Engineer: The surface in question is a patch of loops, bordered by helices and a short stretch of strand, on a CheY-like response regulator receiver domain from Anaeromyxobacter. The binder is a nanobody.

Target: METAGNVVRRVILVEDDPGMREAIRALLVRVGYQVAPAVDGAEAWELLARGPRPAAVLVDLYTPRMTGHDLVARIRRTPRLAVVPIIAMSGERASRDRPAAEAFLEKPFSREQLEWALEQVGAD

Starting nanobody: QLQLVESGGGLVQAGGSLRLSCTASGSTLAAGWFRQGPGKEREFVAVIFWKTGSKYYVDSVKGRFTISRDNAKNTLYLQMNSLKSEDTAVYYCAARPAGPSPEMYWGKGTRVTVSS

Backbone model:
Amino acid sequence: METAGNVVRRVILVEDDPGMREAIRALLVRVGYQVAPAVDGAEAWELLARGPRPAAVLVDLYTPRMTGHDLVARIRRTPRLAVVPIIAMSGERASRDRPAAEAFLEKPFSREQLEWALEQVGAD
Amino acid sequence: QLQLVESGGGLVQAGGSLRLSCTASGSTLAAGWFRQGPGKEREFVAVIFWKTGSKYYVDSVKGRFTISRDNAKNTLYLQMNSLKSEDTAVYYCAARPAGPSPEMYWGKGTRVTVSS
């Protein structure tokens, strides 16, 4: 009766564009993750504050109300969450927007690029 | 279960330096330092992520504190320079172990007292 093989890896996905959010969610599910979607940093914070630590947070840096940058900063300052892996997504080169994230994905990205990023941050 | 043991705390004069160590019982993917001053909530100090090498500090310690690690010894360090009385706190190490679990583990803390 091992439950270790049934450990579900949960990713919080922060993306305000509904089409993009669904596309990335589907890709994450295909890779083997459960996905908790959020439209912005404020909704994502609710999930983080009230729920279990996720295996990773995949965040678009440019979301309304609470930007991805603001969310990342808040995660890092919160002791319970400070070591949660963060993968930042952007349509721009990430070198100019370096939040406290462990990996960066330039949109659009492939399944292979997503899998690589998840491996690099230790979410797999 | 990952075990974390801090050391290196003590009494130091303002303007002085201390080096804290945190030895882990196994490999980590991310580790950091937190502190709790008298009558205050525990606050973030610094974090380092293994694969990317990314380091992040709270503003009040930037330029004065340096987080680093020794991979061979599974040891995390915090070099604290130009210490101020407001740095007085119990310093805690926290880490996420290598592997699939998102678990986070804490040490028991080491006391740093900065006298004026």
């Amino acid at each position: 009766m091992e439950t270790a093989g049934n450990v579900v890896r949960r990713v919080i996905l922060v993306e305000d564009d509904p089409g993009m959010r669904e596309a990335i969610r589907a890709l994450l599910v295909r890779v083997g993750y459960q996905v908790a979607p959020a439209v912005d940093g404020a909704e994502a914070w609710e999930l983080l504050a009230r729920g279990p630590r996720p295996a990773a947070v995949l965040v678009d840096l440019y979301t309304p109300r609470m930007t991805g940058h603001d969310l990342v900063a808040r995660i890092r300052r919160t002791p319970r969450l400070a070591v949660v892996p963060i993968i930042a997504m952007s349509g721009e080169r990430a070198s100019r927007d370096r939040p406290a994230a462990e990996a960066f994905l330039e949109k659009p990205f492939s399944r292979e690029q997503l899998e690589w990023a998840l491996e690099q941050v230790g979410a797999d | 279960q990952l075990q974390l043991v801090e050391s290196g705390g003590g009494l130091v004069q303002a303007g002085g330096s201390l080096r804290l160590s945190c030895t882990a019982s196994g490999s980590t993917l991310a580790a950091g330092w937190f502190r709790q001053g008298p009558g205050k909530e525990r606050e973030f100090v610094a974090v380092i992520f293994w694969k990317t090498g990314s380091k992040y500090y709270v503003d009040s310690v930037k330029g004065r504190f340096t987080i680093s690690r020794d991979n061979a010894k599974n040891t995390l360090y915090l070099q604290m320079n130009s210490l101020k009385s407001e740095d007085t706190a119990v310093y805690y190490c926290a880490a996420r172990p290598a592997g699939p679990s998102p678990e986070m583990y804490w040490g028991k803390g080491t006391r740093v007292t900065v006298s004026s």

Analyst: Every structure and outcome here is a computed prediction, with no binding measurement behind it. Numbering runs sequentially along each chain, without an antibody scheme.

Engineer: What does F49M/S54V/Y56F do to the nanobody?

Analyst: The start has no reliable placement on the target, so the old contacts are unknown. The combination is predicted to be neutral. Placement stays uncertain, and the start remains the working design.

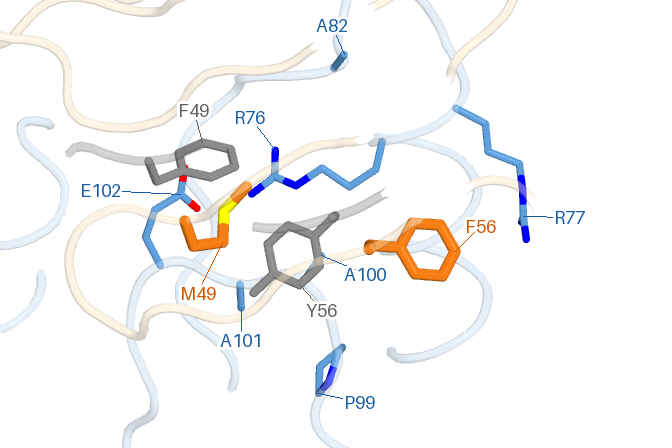
F49M/Y56F near target R76, P99 and E102, with old side chains gray, new ones orange and target residues blue. Here and below, any dashes link polar atoms that lie close in one sampled model; the description keeps to bonds found in a majority of the models.

Engineer: And F49R/T52D/Y56W, again without known contacts?

Analyst: That is predicted to be deleterious. No trustworthy interface emerges to explain why.

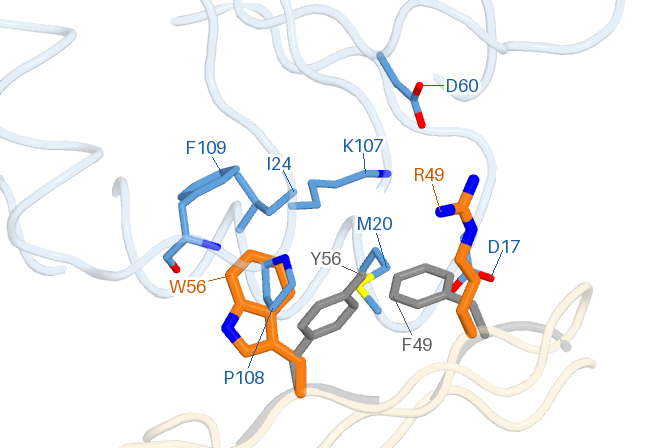
F49R/Y56W near target D17, M20 and F109, with the old binder laid onto the new pose.

Engineer: What about larger side chains, with V47Y/G99A?

Analyst: Neither old residue has an identifiable partner. The pair is predicted to be deleterious, and with the nanobody still unplaced, the cause is unclear.

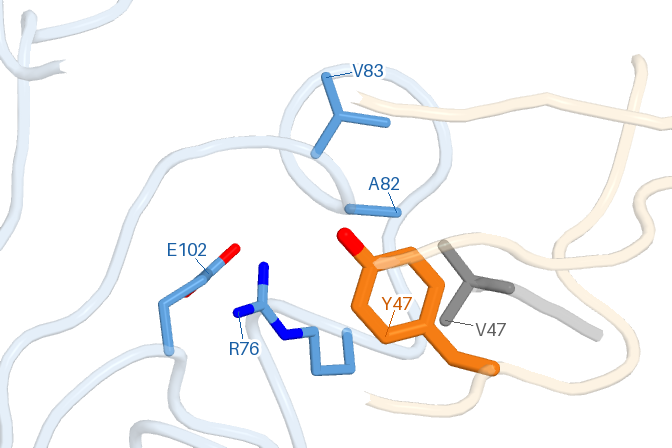
V47Y near target R76, A82 and V83.

Engineer: How does V47F/Y56I/M104E fare from the same unplaced start?

Analyst: It too is predicted to be deleterious, with no dependable contacts to interpret.

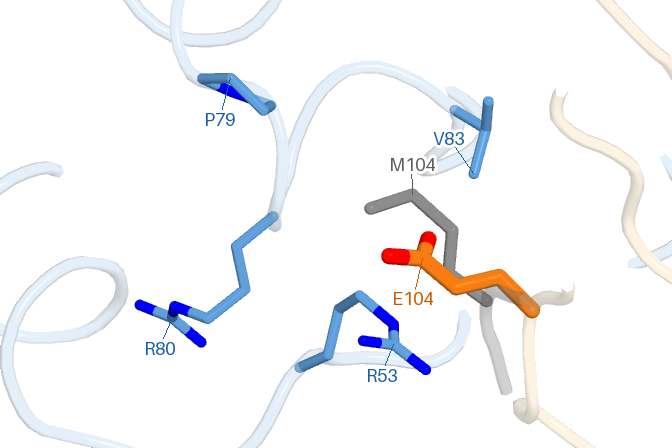
M104E near target R53, P79 and V83.

Engineer: And M104Q alone?

Analyst: The methionine has no assignable contacts. This change is predicted to be strongly beneficial and gives the new working design. The nanobody settles into place, with Q104 lying against target R53 and V83 and hydrogen bonding to the backbone of target P79, A82 and V83. Glutamine's amide can donate hydrogen bonds to exposed loop carbonyls, which probably explains the gain; methionine and charged glutamate side chains cannot.

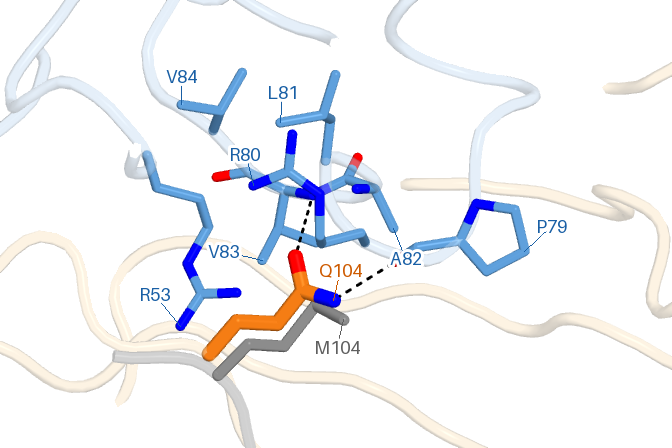
M104Q beside target P79, A82 and V83.

Engineer: What happens with G32V/P100G/E103K?

Analyst: Beforehand, G32 grazes target V83, P100 grazes target V7 and G122, and E103 sits near the like-charged target E2. The set is predicted to be beneficial and is carried forward. V32 now rests on target V83, while G100 and K103 only brush target G122 and R53, respectively. Binder R42 leaves target P79, and binder K51 loses its backbone bond to target E119. Better hydrophobic packing or reduced repulsion could contribute, but this round separates neither.

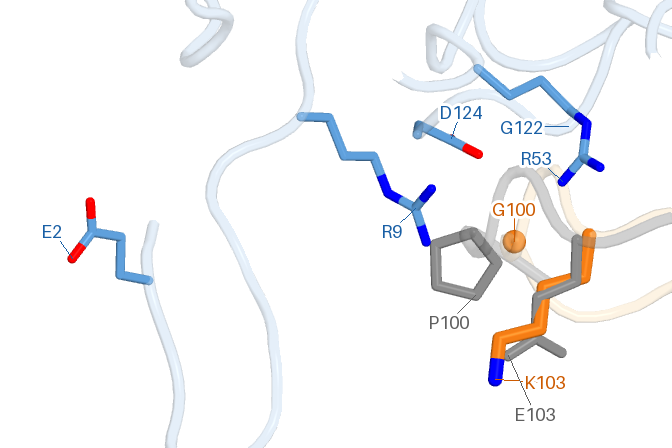
P100G/E103K near target E2, R53 and G122.

Engineer: Binder V32 touches target V83, and binder K51 lies against target Q120. What about V32F/K51N?

Analyst: It is predicted to be strongly deleterious, and the nanobody loses its reliable placement. Phenylalanine may be too bulky here, though losing the lysine could also matter.

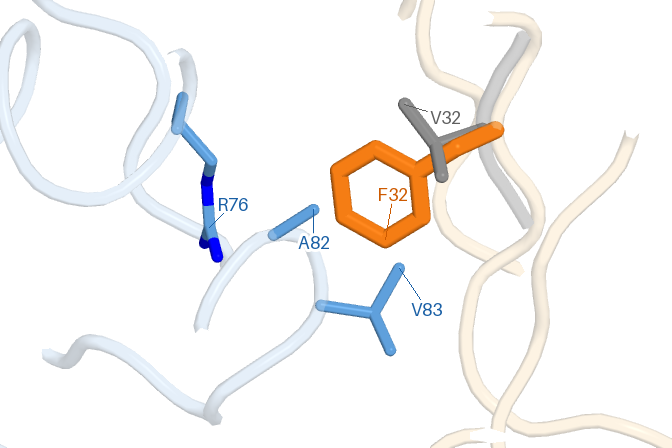
V32F near target R76, A82 and V83, with the variant laid onto the earlier design's pose.

Engineer: And A30G/K103D?

Analyst: A30 sits against target V83, while K103 just reaches target R53. Together the changes are predicted to be deleterious. D103 keeps that marginal contact, but G30 hardly meets the valine, so the missing methyl group is a plausible cause.

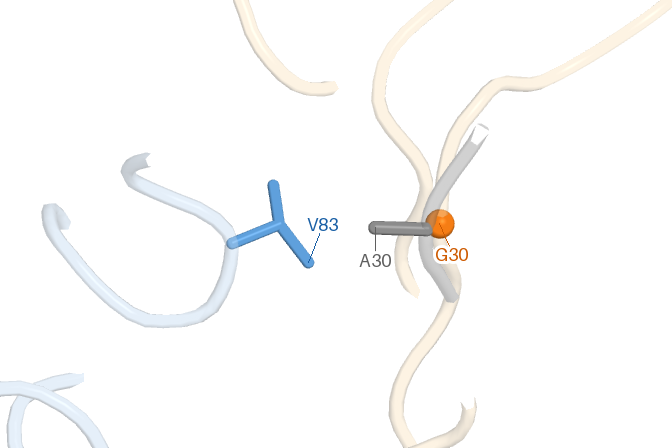
A30G beside target V83.

Engineer: Suppose two starting residues return, with G100P/Q104M.

Analyst: G100 skims target G122, and Q104 bonds to the backbone of target P79, A82 and V83. Reverting both is predicted to be strongly deleterious. P100 brushes target D124, and M104 retains packing on target V83 without the hydrogen bonds. Binder T52 also loses its bond to the target E102 backbone. Given the effect of M104Q alone, the lost amide is the likelier cause.

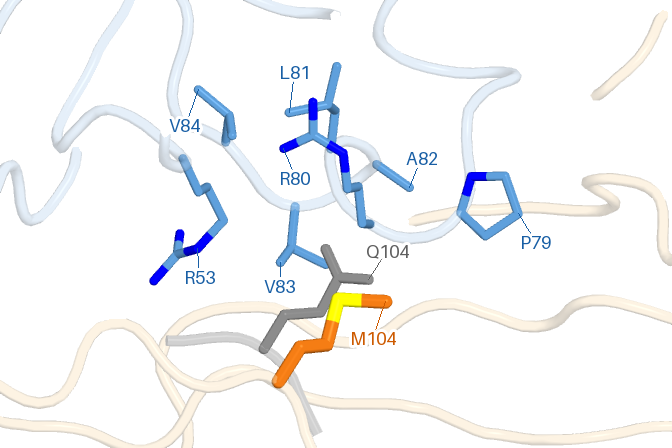
Q104M beside target P79, A82 and V83.

Engineer: What about K103E alone, where the lysine grazes target R53?

Analyst: The charge reversal is predicted to be neutral, and the working design keeps K103. Glutamate makes the same faint contact. This suggests that charge here matters little, and that the gain from G32V/P100G/E103K owes more to the other positions.

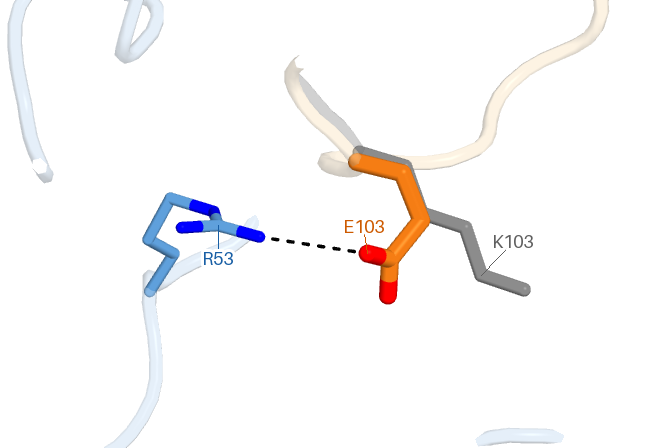
K103E beside target R53.

Engineer: How does Y56N/A95D/S101V come out?

Analyst: Y56 covers target P99 and A100 and bonds to that proline's backbone. A95 lightly touches target V83, and S101 has no consistent partner. The trio is predicted to be strongly deleterious, leaving no dependable placement. Removing the aromatic ring or putting a charge near the valine might each be responsible.

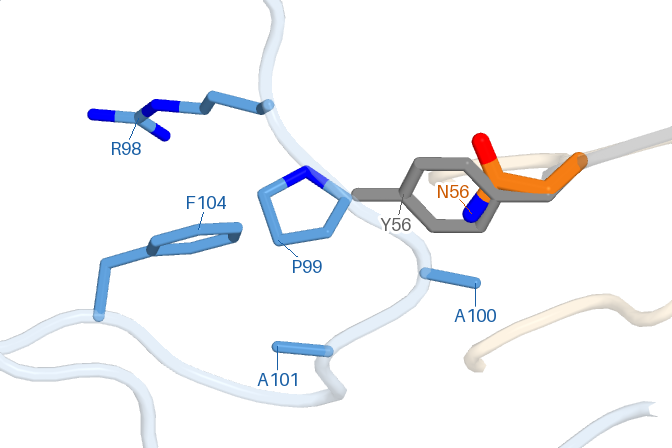
Y56N near target P99, A100 and A101, with the variant laid onto the earlier design's pose.

Engineer: Binder F49 lies across target R76, A101 and E102. What does F49G do?

Analyst: By itself, it is predicted to be strongly deleterious. Glycine scarcely reaches target A101. Binder Y56 also lets go of target P99, and binder A30 shifts from target V83 to E102. The ring apparently both supplies packing and positions its neighbours.

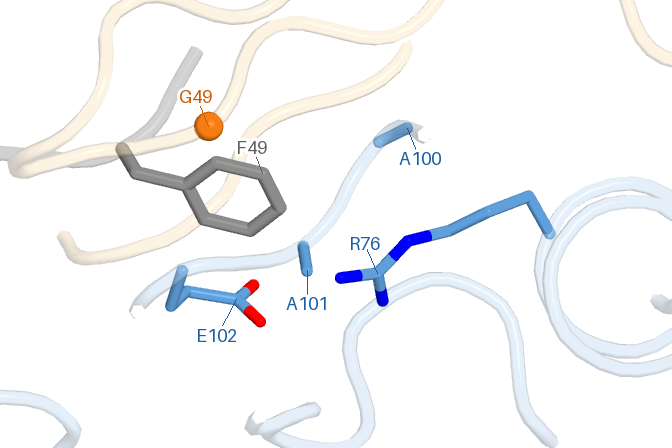
F49G near target R76, A101 and E102.

Engineer: And V32G/K55T/G100F?

Analyst: V32 rests on target V83, K55 has no regular partner, and G100 skims target G122. This set is predicted to be strongly deleterious. F100 gains packing on target A55 and G122, but G32 hardly reaches the valine and T55 stays unengaged. Binder F34 leaves target R77, and binder T52 and Y56 lose bonds to the target backbone. A gap at 32 or bulk at 100 may shift the nanobody.

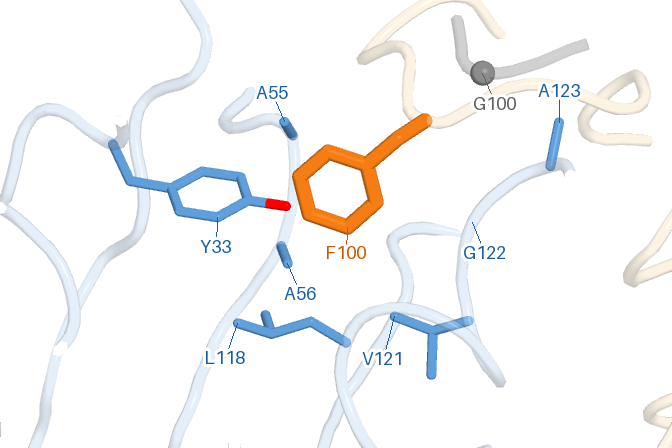
G100F near target A55, V121 and G122.

Engineer: What about V47P/F49Y/P102M?

Analyst: V47 grazes target A100, F49 covers target R76, A101 and E102, and P102 meets target P54 and A55. The result is predicted to be strongly deleterious, despite added contacts. Y49 hydrogen bonds to target R76 but leaves A101. M102 keeps the proline's partners and bonds through its backbone to target R53, while binder S101 reaches target A123. P47 has no lasting contact. These contacts hardly explain the loss; proline may disturb the nanobody's framework strand.

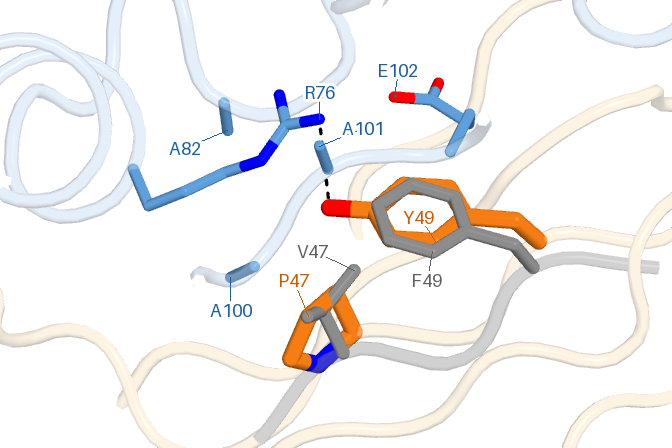
V47P/F49Y near target R76, A100 and E102.

Engineer: How about V32G/P102G, replacing side chains that touch target V83, P54 and A55?

Analyst: That pair is predicted to be strongly deleterious. Both positions lose their packing, although the G102 backbone bonds to target R53. Binder F34 leaves target R77 and P79, and binder F44 also leaves that arginine. V32G now appears in two large losses, which implicates it without isolating it.

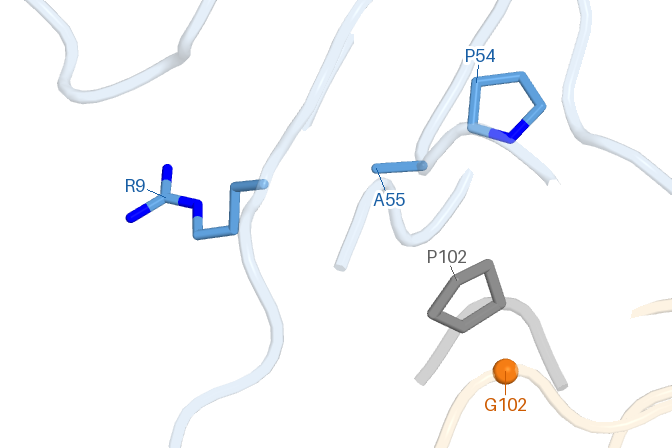
P102G near target R9, P54 and A55.

Engineer: Binder S101 has no stable contact. What does S101L bring?

Analyst: It is predicted to be neutral, so serine stays. Leucine reaches target V7, but this apparently peripheral contact adds little.

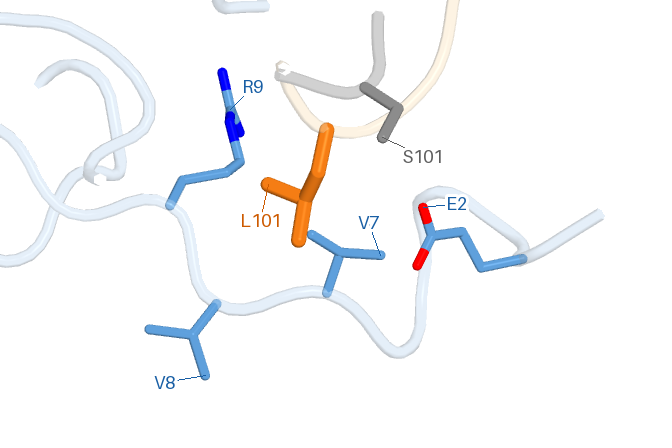
S101L near target V7, V8 and R9.

Engineer: And R96L?

Analyst: R96 forms a salt bridge with target E102, bonds to the backbone of target V83 and V121, and lies against target V83 and P85. Replacing it is predicted to be strongly deleterious, and placement becomes unreliable. Leucine offers neither the charge nor the side-chain donors, so arginine probably acts as a polar anchor.

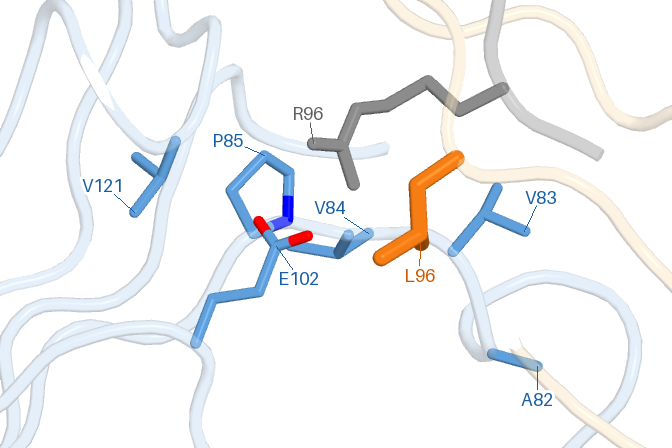
R96L near target V83, P85, E102 and V121.

Engineer: What happens with S54N/P102T?

Analyst: S54 has no consistent partner, and P102 rests on target P54 and A55. The pair is predicted to be beneficial and joins the working design. N54 bonds to the target E102 backbone, T102 lies against target R53 and bonds to it through its own backbone, and binder S101 meets target A55. Asparagine's longer reach may help, as may the backbone NH that proline lacks. However, binder M102 and G102 make that backbone bond in deleterious combinations, so it guarantees nothing, and neither change earns sole credit.

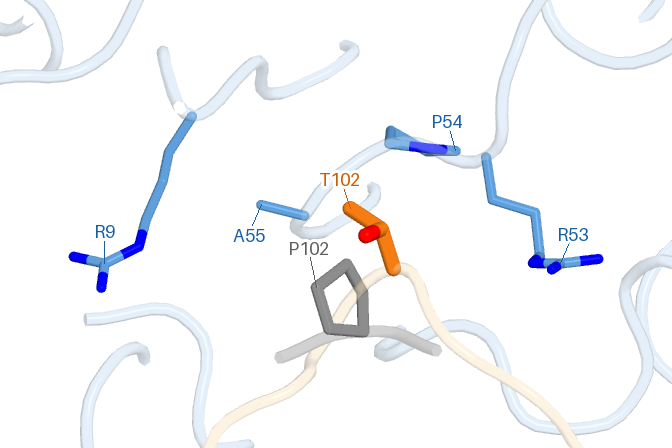
P102T near target R53, P54 and A55.

Engineer: Where does that leave the design?

Analyst: The best overall carries G32V/S54N/P100G/P102T/E103K/M104Q. Together these are predicted to be strongly beneficial relative to the start, with a confidently modelled interface.

Its sequence: QLQLVESGGGLVQAGGSLRLSCTASGSTLAAVWFRQGPGKEREFVAVIFWKTGNKYYVDSVKGRFTISRDNAKNTLYLQMNSLKSEDTAVYYCAARPAGGSTKQYWGKGTRVTVSS

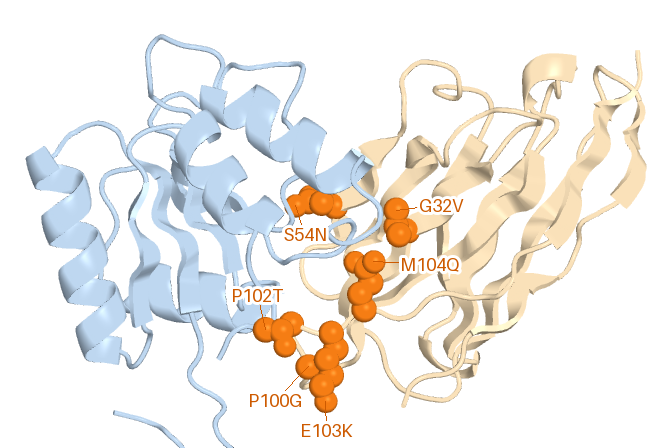
The whole final complex, with the target pale blue, the binder pale orange and side chains that differ from the start as orange spheres.

Engineer: So what does this target want from a binder?

Analyst: The predictions favor hydrogen bonds to its exposed backbone, surrounded by close packing. Single changes give the clearest support to binder Q104, an amide against the loop around target V83; binder R96, which bonds to backbone and pairs with target E102; and binder F49, a ring spanning target R76, A101 and E102.

With less certainty, they favor small hydrophobic side chains at binder 30 and 32, tyrosine at 56, and asparagine at 54 together with threonine at 102. In the final model, binder F34, F44 and W106 cover the region around target R77 and P79, and binder K51 pairs with target E119. Binder positions 101 and 103 tolerate the single changes tried.

The predictions disfavor removing the anchors, trimming packed side chains to glycine, and combinations that put phenylalanine at binder 32 or 100 or proline at 47. An extra contact is not expected to improve binding if it unsettles the central ones.